# An antibody against the Arf-GAP domain of human ACAP2

The antibody covered a surface made of a short helix, the loop that follows it, a hydrophobic patch to one side and an arginine-bearing helix to the other. That surface belongs to the Arf-GAP domain of human ACAP2 (Arf-GAP with coiled-coil, ANK repeat and PH domain-containing protein 2). All structures and binding effects here were computed, and experiments might show otherwise.

Target sequence: ESALQRVQCIPGNASCCDCGLADPRWASINLGITLCIECSGIHRSLGVHFSKVRSLTLDTWEPELLKLMCELGNDVINRVYEANVEKMGIKKPQPGQRQEKEAYIRAKYVERKFVDKYSISL

Starting Fv: VH: QVQLVQSGAEVKKPGASVKVSCKASGYTFTDYDINWVRQAPGQGLEWMGWIDPHGILKDYAQKVQGRVTMTADTSTSTAYMDLRSLRSDDTAVYYCARLDESDDFYGIDVWGQGTTVTVSS VL: DIVMTQTPLSLSVTPGQPASISCKSSQSLLIPSGKNLLYWYLQKPGQPPQLLIYEASKRASGVPDRFSGSGSGTDFTLKISRVEAEDVGIYYCMQLYIAPYTFGQGTKVEIK

In silico complex, binder last:
């Protein structure tokens, strides 16, 4: 079973964590999320201290790393990082909205604007 | 020996395009992103963007967004920067440089020798 | 974008005397691990930049111990304890905290 198959089966992982584009083939291994190509590029520009981006199809995956990815996932992580998005009236960016995605991703992961104060932080 | 070797100097007219190559040797190409940095005559260094070694993930500086395409070819360990619709203020030395993301070192450590691009009427 | 401001922009030094260059960033470059993502480069005439200091204070391989970096957060300093003729060139600070990666304006160091 491929890394892609194993990781995409985790709840929420069949769609990009940040914009909802189907069939994400990239992952942030420290955040434990799956990402489309465009959101992955934005994550890489944040730097490794915020997001370590790896390809589910082009890069090598150790069993320990796959296990960590299976313990997290988009749904789990978004309960933390998007906890207040609806409450704040923030619209999640759509596929193809690059500028909105850039602003959203920086607010979400660098500024942590949508995180509940008592949520875990990884 | 870790090296980045760039293609030779180019002279172009306004409106033309230039494609600069950056061939890597002495290391595992797919482990490192390639950044592009330029330097206009008598001026400082300006980051232009980066590309992942698989040629898929990339980010461009706002100033060149829409005019630049960065690519990479893993079979030849070569990165490329294609800058279109050239203007006189694109006259610069263009450098490629690798980003090392290892656990014990994070930084841009190896630079190509530079490629002079002159845009003149 | 993070703005990097170097002072002075030009420095004329008597051989054997110390030199000091300041770099200030418009926001903190300190990450939770305790590292500062600030870098110093020397560009000698006709050459590409070469890395001197990484992560604010660590000397790159082959860099003489007369070069030292210090500072944290937004304020950083490069010191050369005794300037030699081979140290002439333009010194740049650079941040790798977040793209777009940005450089200071450069400090030209000359021997007088």
């Amino acid at each position: 079973e491929s890394a892609l198959q194993r990781v995409q089966c985790i709840p929420g992982n069949a769609s990009c964590c940040d914009c909802g584009l189907a069939d994400p083939r990239w992952a942030s291994i420290n955040l434990g999320i799956t990402l489309c190509i465009e959101c992955s590029g934005i994550h890489r520009s944040l730097g490794v201290h915020f997001s370590k981006v790896r390809s589910l199809t082009l890069d090598t995956w150790e069993p320990e790393l796959l296990k960590l990815m299976c313990e997290l996932g988009n749904d789990v992580i978004n309960r933390v990082y998007e906890a207040n998005v609806e409450k704040m009236g923030i619209k999640k960016p759509q596929p193809g909205q690059r500028q909105e995605k850039e602003a959203y991703i920086r607010a979400k992961y660098v500024e942590r604007k949508f995180v509940d104060k008592y949520s875990i932080s990884l | 020996q870790v090296q980045l070797v760039q293609s030779g100097a180019e002279v172009k007219k306004p409106g033309a395009s230039v494609k600069v190559s950056c061939k890597a040797s002495g290391y595992t190409f797919t482990d490192y992103d390639i950044n592009w940095v330029r330097q206009a005559p008598g001026q400082g260094l300006e980051w232009m963007g980066w590309i992942d070694p698989h040629g898929i993930l990339k980010d461009y500086a706002q100033k060149v967004q829409g005019r630049v395409t960065m690519t990479a070819d893993t079979s030849t360990s070569t990165a490329y920067m294609d800058l279109r619709s050239l203007r006189s203020d694109d006259t610069a030395v263009y450098y490629c440089a690798r980003l090392d993301e290892s656990d014990d070192f994070y930084g841009i450590d190896v630079w190509g020798q530079g490629t002079t691009v002159t845009v003149s009427s | 974008d993070i703005v990097m401001t170097q002072t002075p922009l030009s420095l004329s030094v008597t051989p054997g005397q110390p030199a000091s260059i300041s770099c200030k960033s418009s926001q903190s470059l300190l990450i939770p691990s305790g590292k500062n993502l600030l870098y110093w480069y020397l560009q000698k005439p006709g050459q590409p930049p070469q890395l001197l200091i990484y992560e604010a204070s660590k000397r790159a391989s082959g860099v003489p111990d007369r070069f030292s970096g210090s500072g944290s957060g937004t304020d950083f300093t490069l010191k050369i304890s005794r300037v030699e003729a081979e140290d002439v060139g333009i010194y740049y600070c650079m941040q790798l905290y977040i793209a777009p990666y940005t450089f200071g304006q450069g400090t030209k160091v000359e021997i007088k």

Numbering is sequential along each chain and follows no antibody scheme. Antibody residues carry the label VH or VL.

At the start, VH CDR-H1 and CDR-H2 met the target's short helix around R44, with CDR-H2 reaching across to W26. CDR-H3 and CDR-L1 met the target loop at V48 and H49, while CDR-L3 lay against target S45, L46, F50 and R106.

## CDR-H2 at the hydrophobic patch

The first edit, VH L57D, replaced a leucine that nestled against target W26, I37, S40 and R44. Per the model, it probably impaired recognition severely. No reliable pose emerged, plausibly because a carboxylate is costly to bury against largely nonpolar surface.

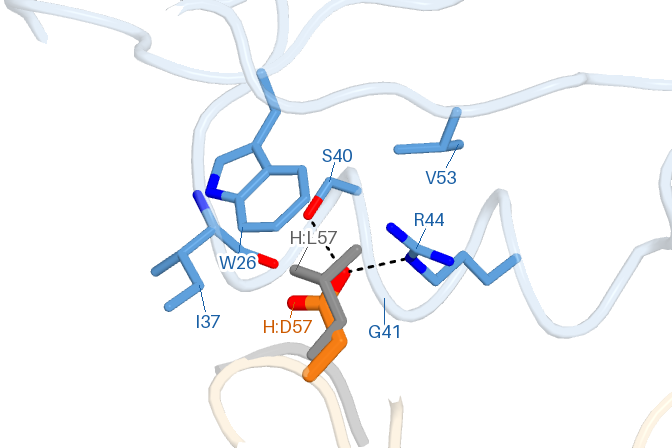
VH L57D near target W26, I37, S40 and R44, with the old side chain gray, the new one orange and target residues blue. Each close-up shows one of several predicted models, with close polar atoms joined by dashes; only those that persist from model to model count as bonds in the text.

Next door, VH I56V shortened a side chain resting on target W26 and I37. Modelled in complex, the variant seemed to bind about as well as the starting design, which was retained. Valine reached both residues, suggesting that the extra carbon mattered little.

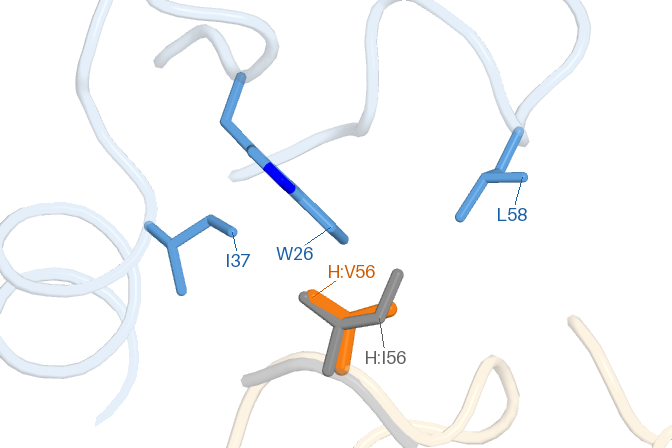
VH I56V with target W26, I37 and L58.

## CDR-L3 at the end of the short helix

VL A99Q replaced an alanine whose backbone hydrogen-bonded to target R106 and to the backbone of S45. Predicted binding was far stronger, and this became the best design so far. Glutamine lay against target S45, while the hydrogen bonds to that serine from VH W50 and VH D59 disappeared. Fuller packing may have helped, but the contacts did not explain so large a gain.

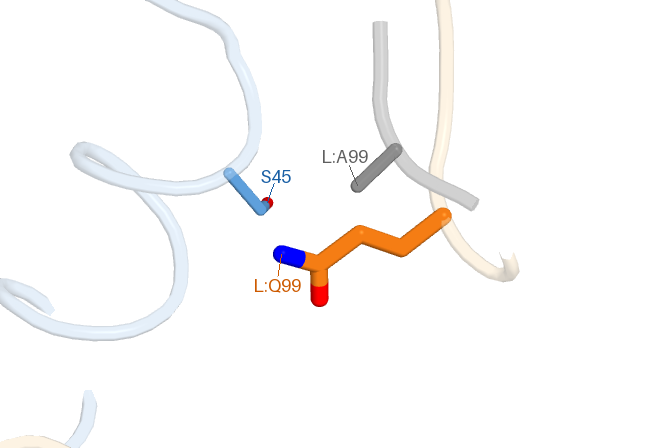
VL A99Q beside target S45.

VL Q99T exchanged that glutamine on target S45 for a shorter, branched residue. In the prediction, engagement likely weakened, so glutamine stayed. Threonine still touched S45 and hydrogen-bonded to target R106, and the VH bonds to S45 returned. Extra hydrogen bonds were evidently a poor guide here.

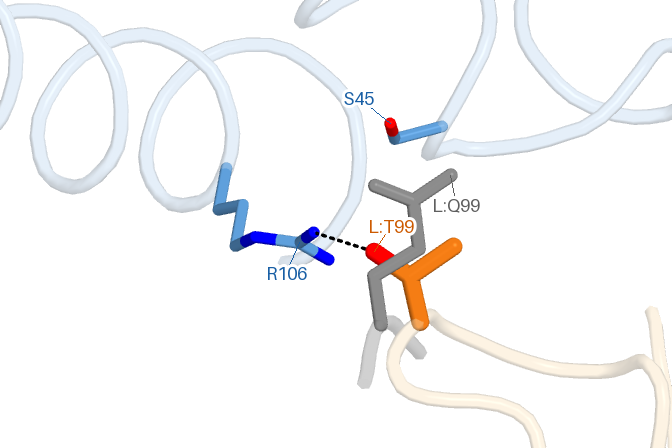
VL Q99T with target S45 and R106.

## Along the helix and into the adjoining loop

One variant combined VH W50N, at a tryptophan lying over target G41 and R44, with VL P32I, at a proline touching target F50. The model indicated that the pair probably damaged recognition badly relative to the best design so far. The complex could not be placed with confidence. Losing a broad ring against the helix was a plausible cause, although neither edit was tried alone.

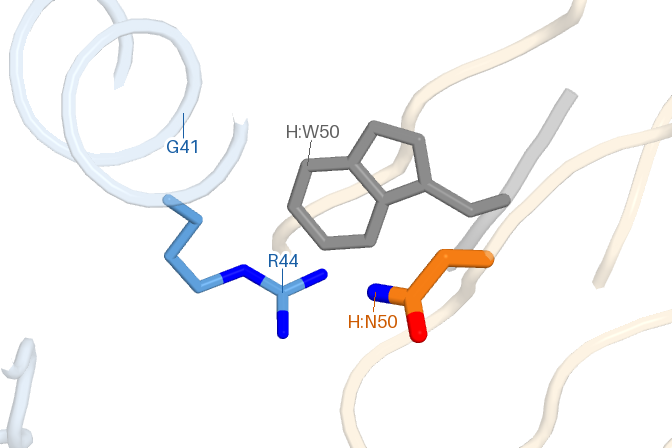
VH W50N with target G41 and R44.

VH L57Y put an aromatic ring where leucine met target W26, I37, S40 and R44. The modelled variant appeared to be a much weaker binder. Its pose was uncertain, perhaps because tyrosine was too long and rigid for the space.

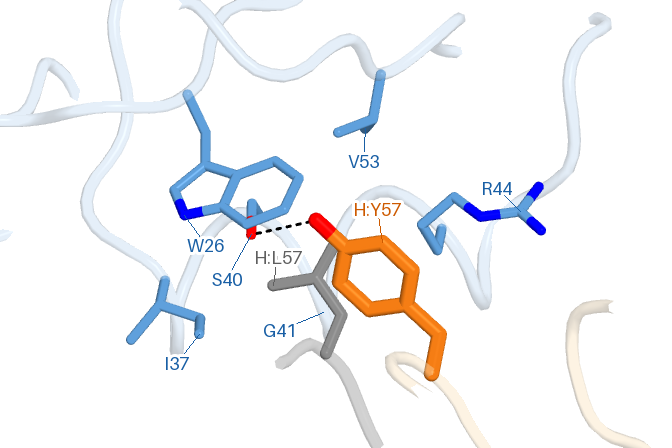
VH L57Y with target W26, I37, S40 and R44.

VL I31N and VL I98Y together replaced isoleucines, the former touching target H49 and F50, the latter target R106. Computed binding fell below that of the best design so far. Asparagine kept only H49, and tyrosine lay against target L46 instead of R106. New backbone hydrogen bonds elsewhere apparently did not compensate, and either edit could have been responsible.

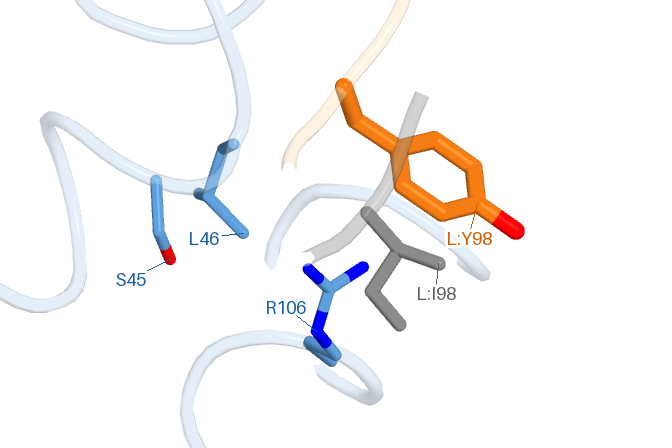
VL I98Y with target S45, L46 and R106.

VL I31S changed only the isoleucine on target H49 and F50. Engagement was predicted to fade. Serine held H49 but lost F50, and although neighbouring residues made new contacts with that loop, VL I98 left target R106. I would infer that a nonpolar side chain spanning both target rings suited this position.

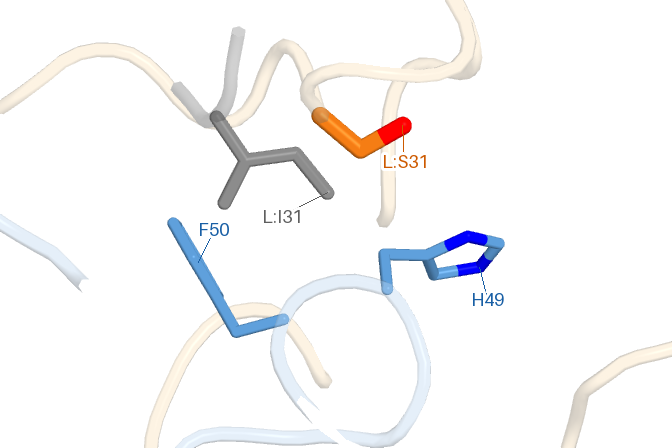
VL I31S with target H49 and F50.

## CDR-H3 and the edge of CDR-H2

VH E101S trimmed a glutamate that leaned on target V48. According to the model, this probably enhanced recognition, and the edit joined VL A99Q in the best design so far. Serine touched the same valine, so the contacts offered no explanation. A small neutral group may simply have been easier to accommodate there than a charge.

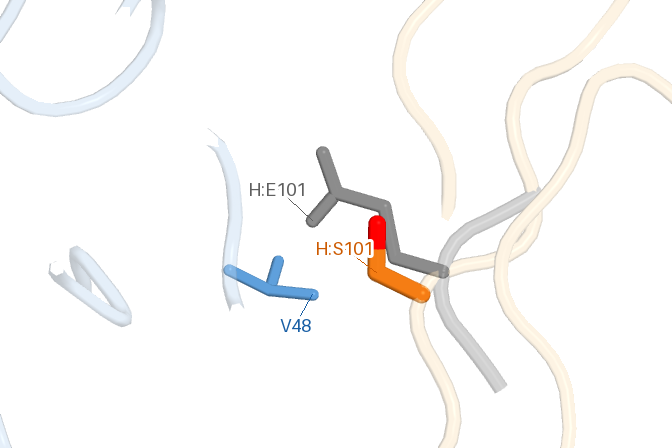
VH E101S beside target V48.

VH I56V was then tried on this background, again at the isoleucine on target W26 and I37. In the modelled complex it seemed no different as a binder, and isoleucine remained. Valine preserved both contacts, consistent with either branched side chain serving.

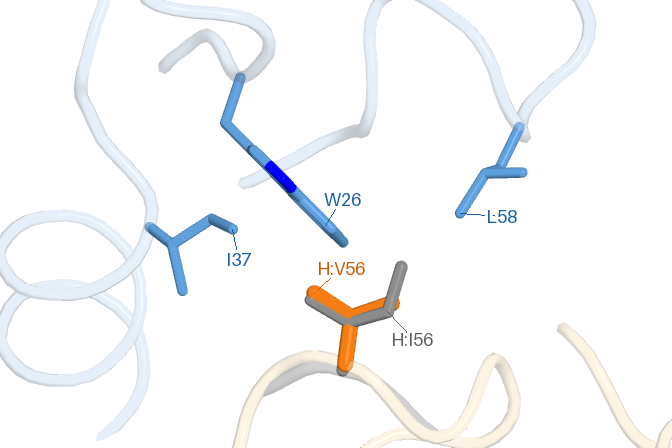
VH I56V near target W26, I37 and L58.

VH H54R replaced a histidine that touched target L58 and hydrogen-bonded to target D59, while VH S101E restored glutamate beside target V48. Predicted binding was far weaker than for the best design so far. Arginine formed a salt bridge with target D59 but left L58, and a bridge between VH D103 and target K52 was lost. Glutamate had already compared poorly with serine, so arginine's share of the loss was unclear.

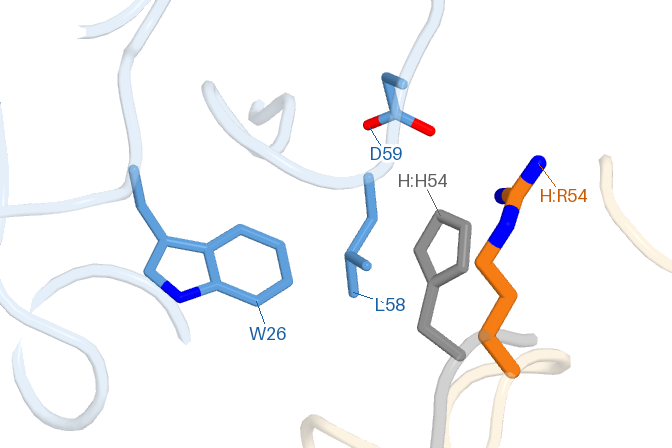
VH H54R with target W26, L58 and D59.

## Around target R44 and W26

VH D33K reversed the charge of the aspartate paired with target R44. Modelled engagement likely fell sharply. No trustworthy pose was found, as one might expect when a salt bridge gives way to two repelling positive charges.

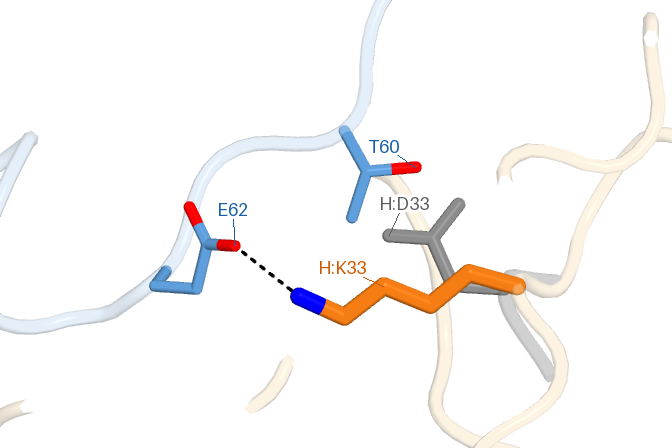
VH D33K with target T60 and E62, the previous antibody superposed on the new pose.

VH I56M substituted a flexible, unbranched chain for the isoleucine on target W26 and I37. Per the model, it probably impaired recognition. Methionine reached the same residues, but VH D103 lost its bridge to target K52 and VH Y106 left target H49. Since valine was tolerated, branching near the backbone may have mattered.

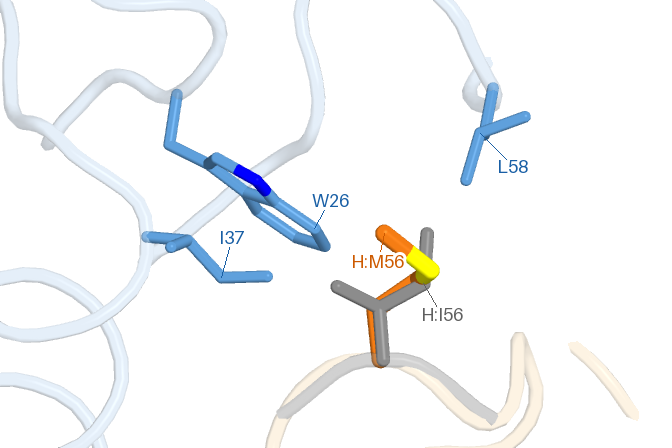
VH I56M with target W26, I37 and L58.

VH L57S placed a small polar residue where leucine contacted target W26, I37, S40 and R44. As modelled, this was seemingly a far weaker binder. It had no dependable pose, and serine presumably left the nonpolar surface uncovered.

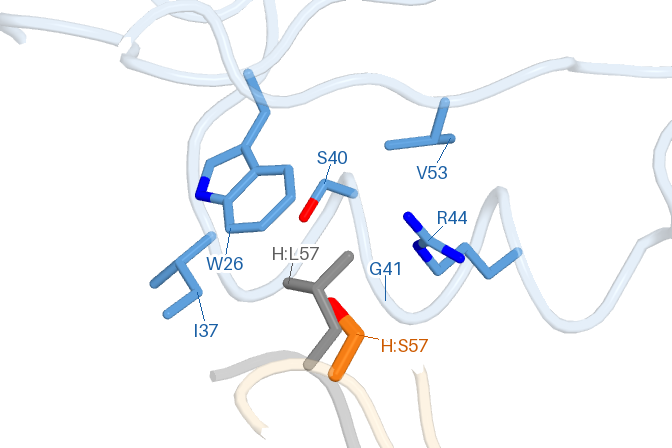
VH L57S with target W26, I37, S40 and R44.

VH D33S removed the carboxylate facing target R44, and VL Q99A accompanied it, reverting the glutamine on target S45. Computed binding was far below that of the best design so far. The antibody's placement was unreliable. The reversion undid a large earlier gain, so the cost of losing the salt bridge could not be separated out.

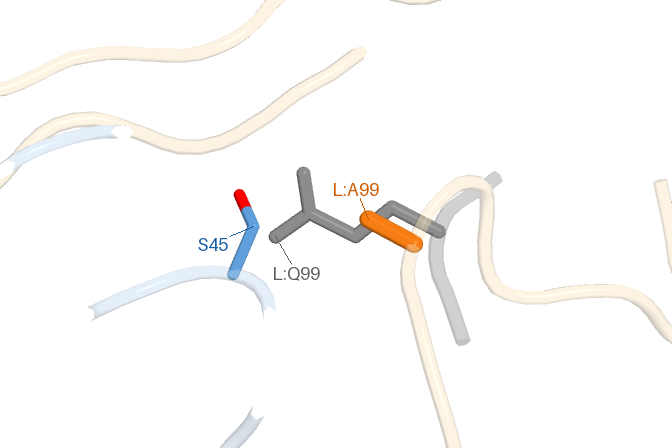
VL Q99A beside target S45.

VH S101K lengthened and charged the serine beside target V48. Engagement likely declined, by the model's estimate. Lysine kept the valine contact but came close to target R44, suggesting repulsion. Neutral serine had now fared better than either charge.

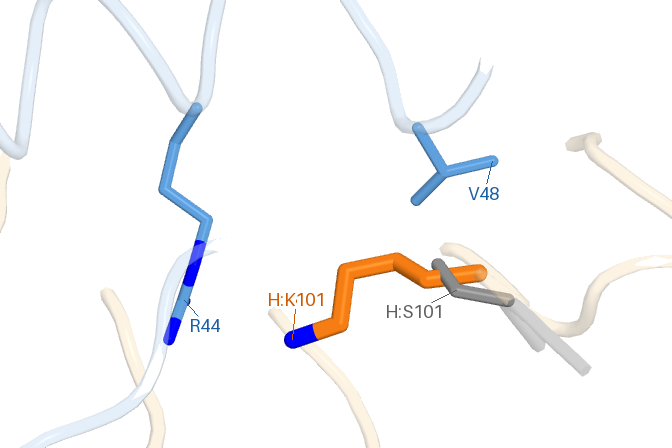
VH S101K with target R44 and V48.

VH L57W introduced an indole in place of the leucine against target W26, I37, S40 and R44. The prediction was that recognition probably suffered greatly. Tryptophan contacted much of the same surface and hydrogen-bonded to target S40 and the I37 backbone. However, VH W50 came off target R44, and VH H54 lost both its contact with target L58 and its hydrogen bond to target D59. The bulk apparently displaced its neighbours.

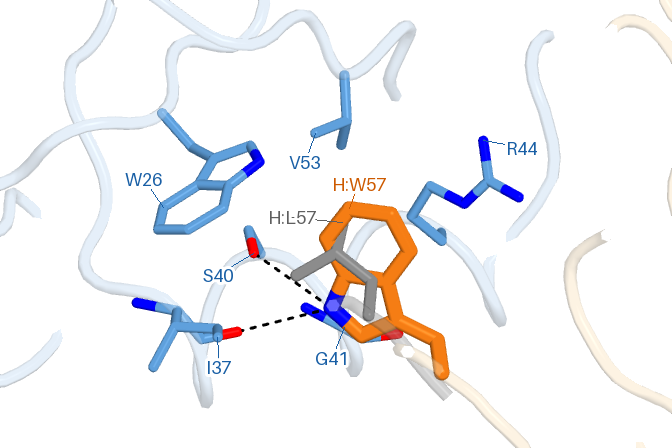
VH L57W with target W26, I37, S40, G41 and R44.

## The VL side, from target R106 to F50

VL I98E put an acid in place of the isoleucine lying along target R106. The variant appeared to be a weaker binder in the modelled complex. Glutamate did form a salt bridge with R106, but VH S101 and VH Y106 lost target V48, and VL K35 lost target H49. The ion pair may have come at the expense of packing around the loop.

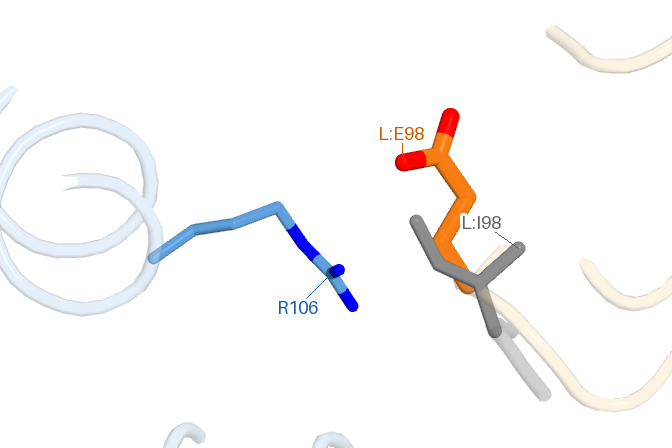
VL I98E beside target R106.

VL P32M and VL S33Q changed adjacent residues, a proline on target F50 and a serine that only grazed target H49. Predicted binding was stronger than for the best design so far, and both edits were kept. Methionine retained F50 and extended to target V110 and R112, while glutamine lay against H49 and F50 and hydrogen-bonded to the H49 backbone. Wider coverage was the likely benefit, though neither edit could be credited alone.

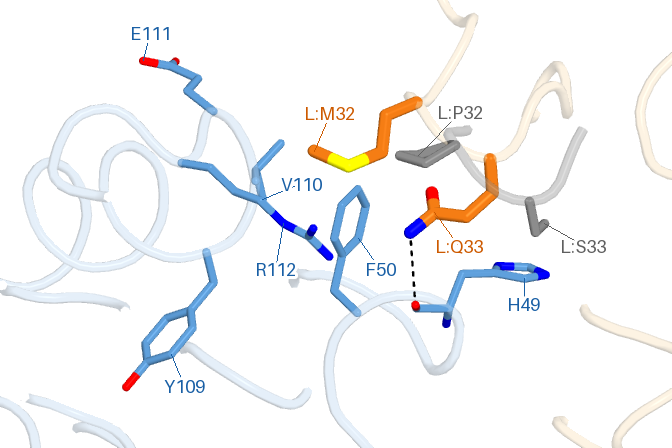
VL P32M and VL S33Q with target H49, F50, V110 and R112.

## The whole interface

The best design overall carried VH E101S with VL P32M, S33Q and A99Q. It was predicted to bind far better than the starting antibody, and its interface was modelled with confidence.

Final Fv: VH: QVQLVQSGAEVKKPGASVKVSCKASGYTFTDYDINWVRQAPGQGLEWMGWIDPHGILKDYAQKVQGRVTMTADTSTSTAYMDLRSLRSDDTAVYYCARLDSSDDFYGIDVWGQGTTVTVSS VL: DIVMTQTPLSLSVTPGQPASISCKSSQSLLIMQGKNLLYWYLQKPGQPPQLLIYEASKRASGVPDRFSGSGSGTDFTLKISRVEAEDVGIYYCMQLYIQPYTFGQGTKVEIK

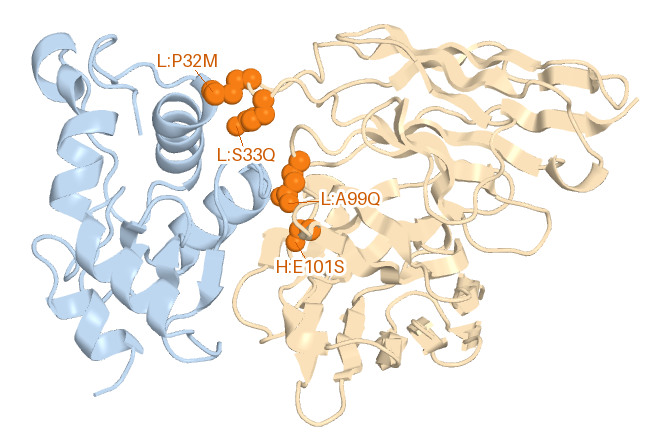
The final complex, with the target pale blue, the antibody pale orange and the side chains that differ from the start as orange spheres.

Around the target's short helix, the predictions favored an acid at VH 33 facing R44 and leucine at VH 57 against W26 and I37, with isoleucine or valine at VH 56. VH W50 and VH H54 also looked worth keeping, although they were changed only in paired edits. At target S45, glutamine at VL 99 was preferred to alanine or threonine.

Around the target loop from V48 to F50, they favored a small neutral residue at VH 101, a nonpolar one at VL 31, and the longer methionine and glutamine pair at VL 32 and 33. Against target R106, isoleucine at VL 98 was preferred to an acid.

The predictions argued against acidic, small polar or aromatic replacements at VH 57, methionine at VH 56, and positive charge near target R44. They also discouraged adding a hydrogen bond or salt bridge at the cost of existing packing.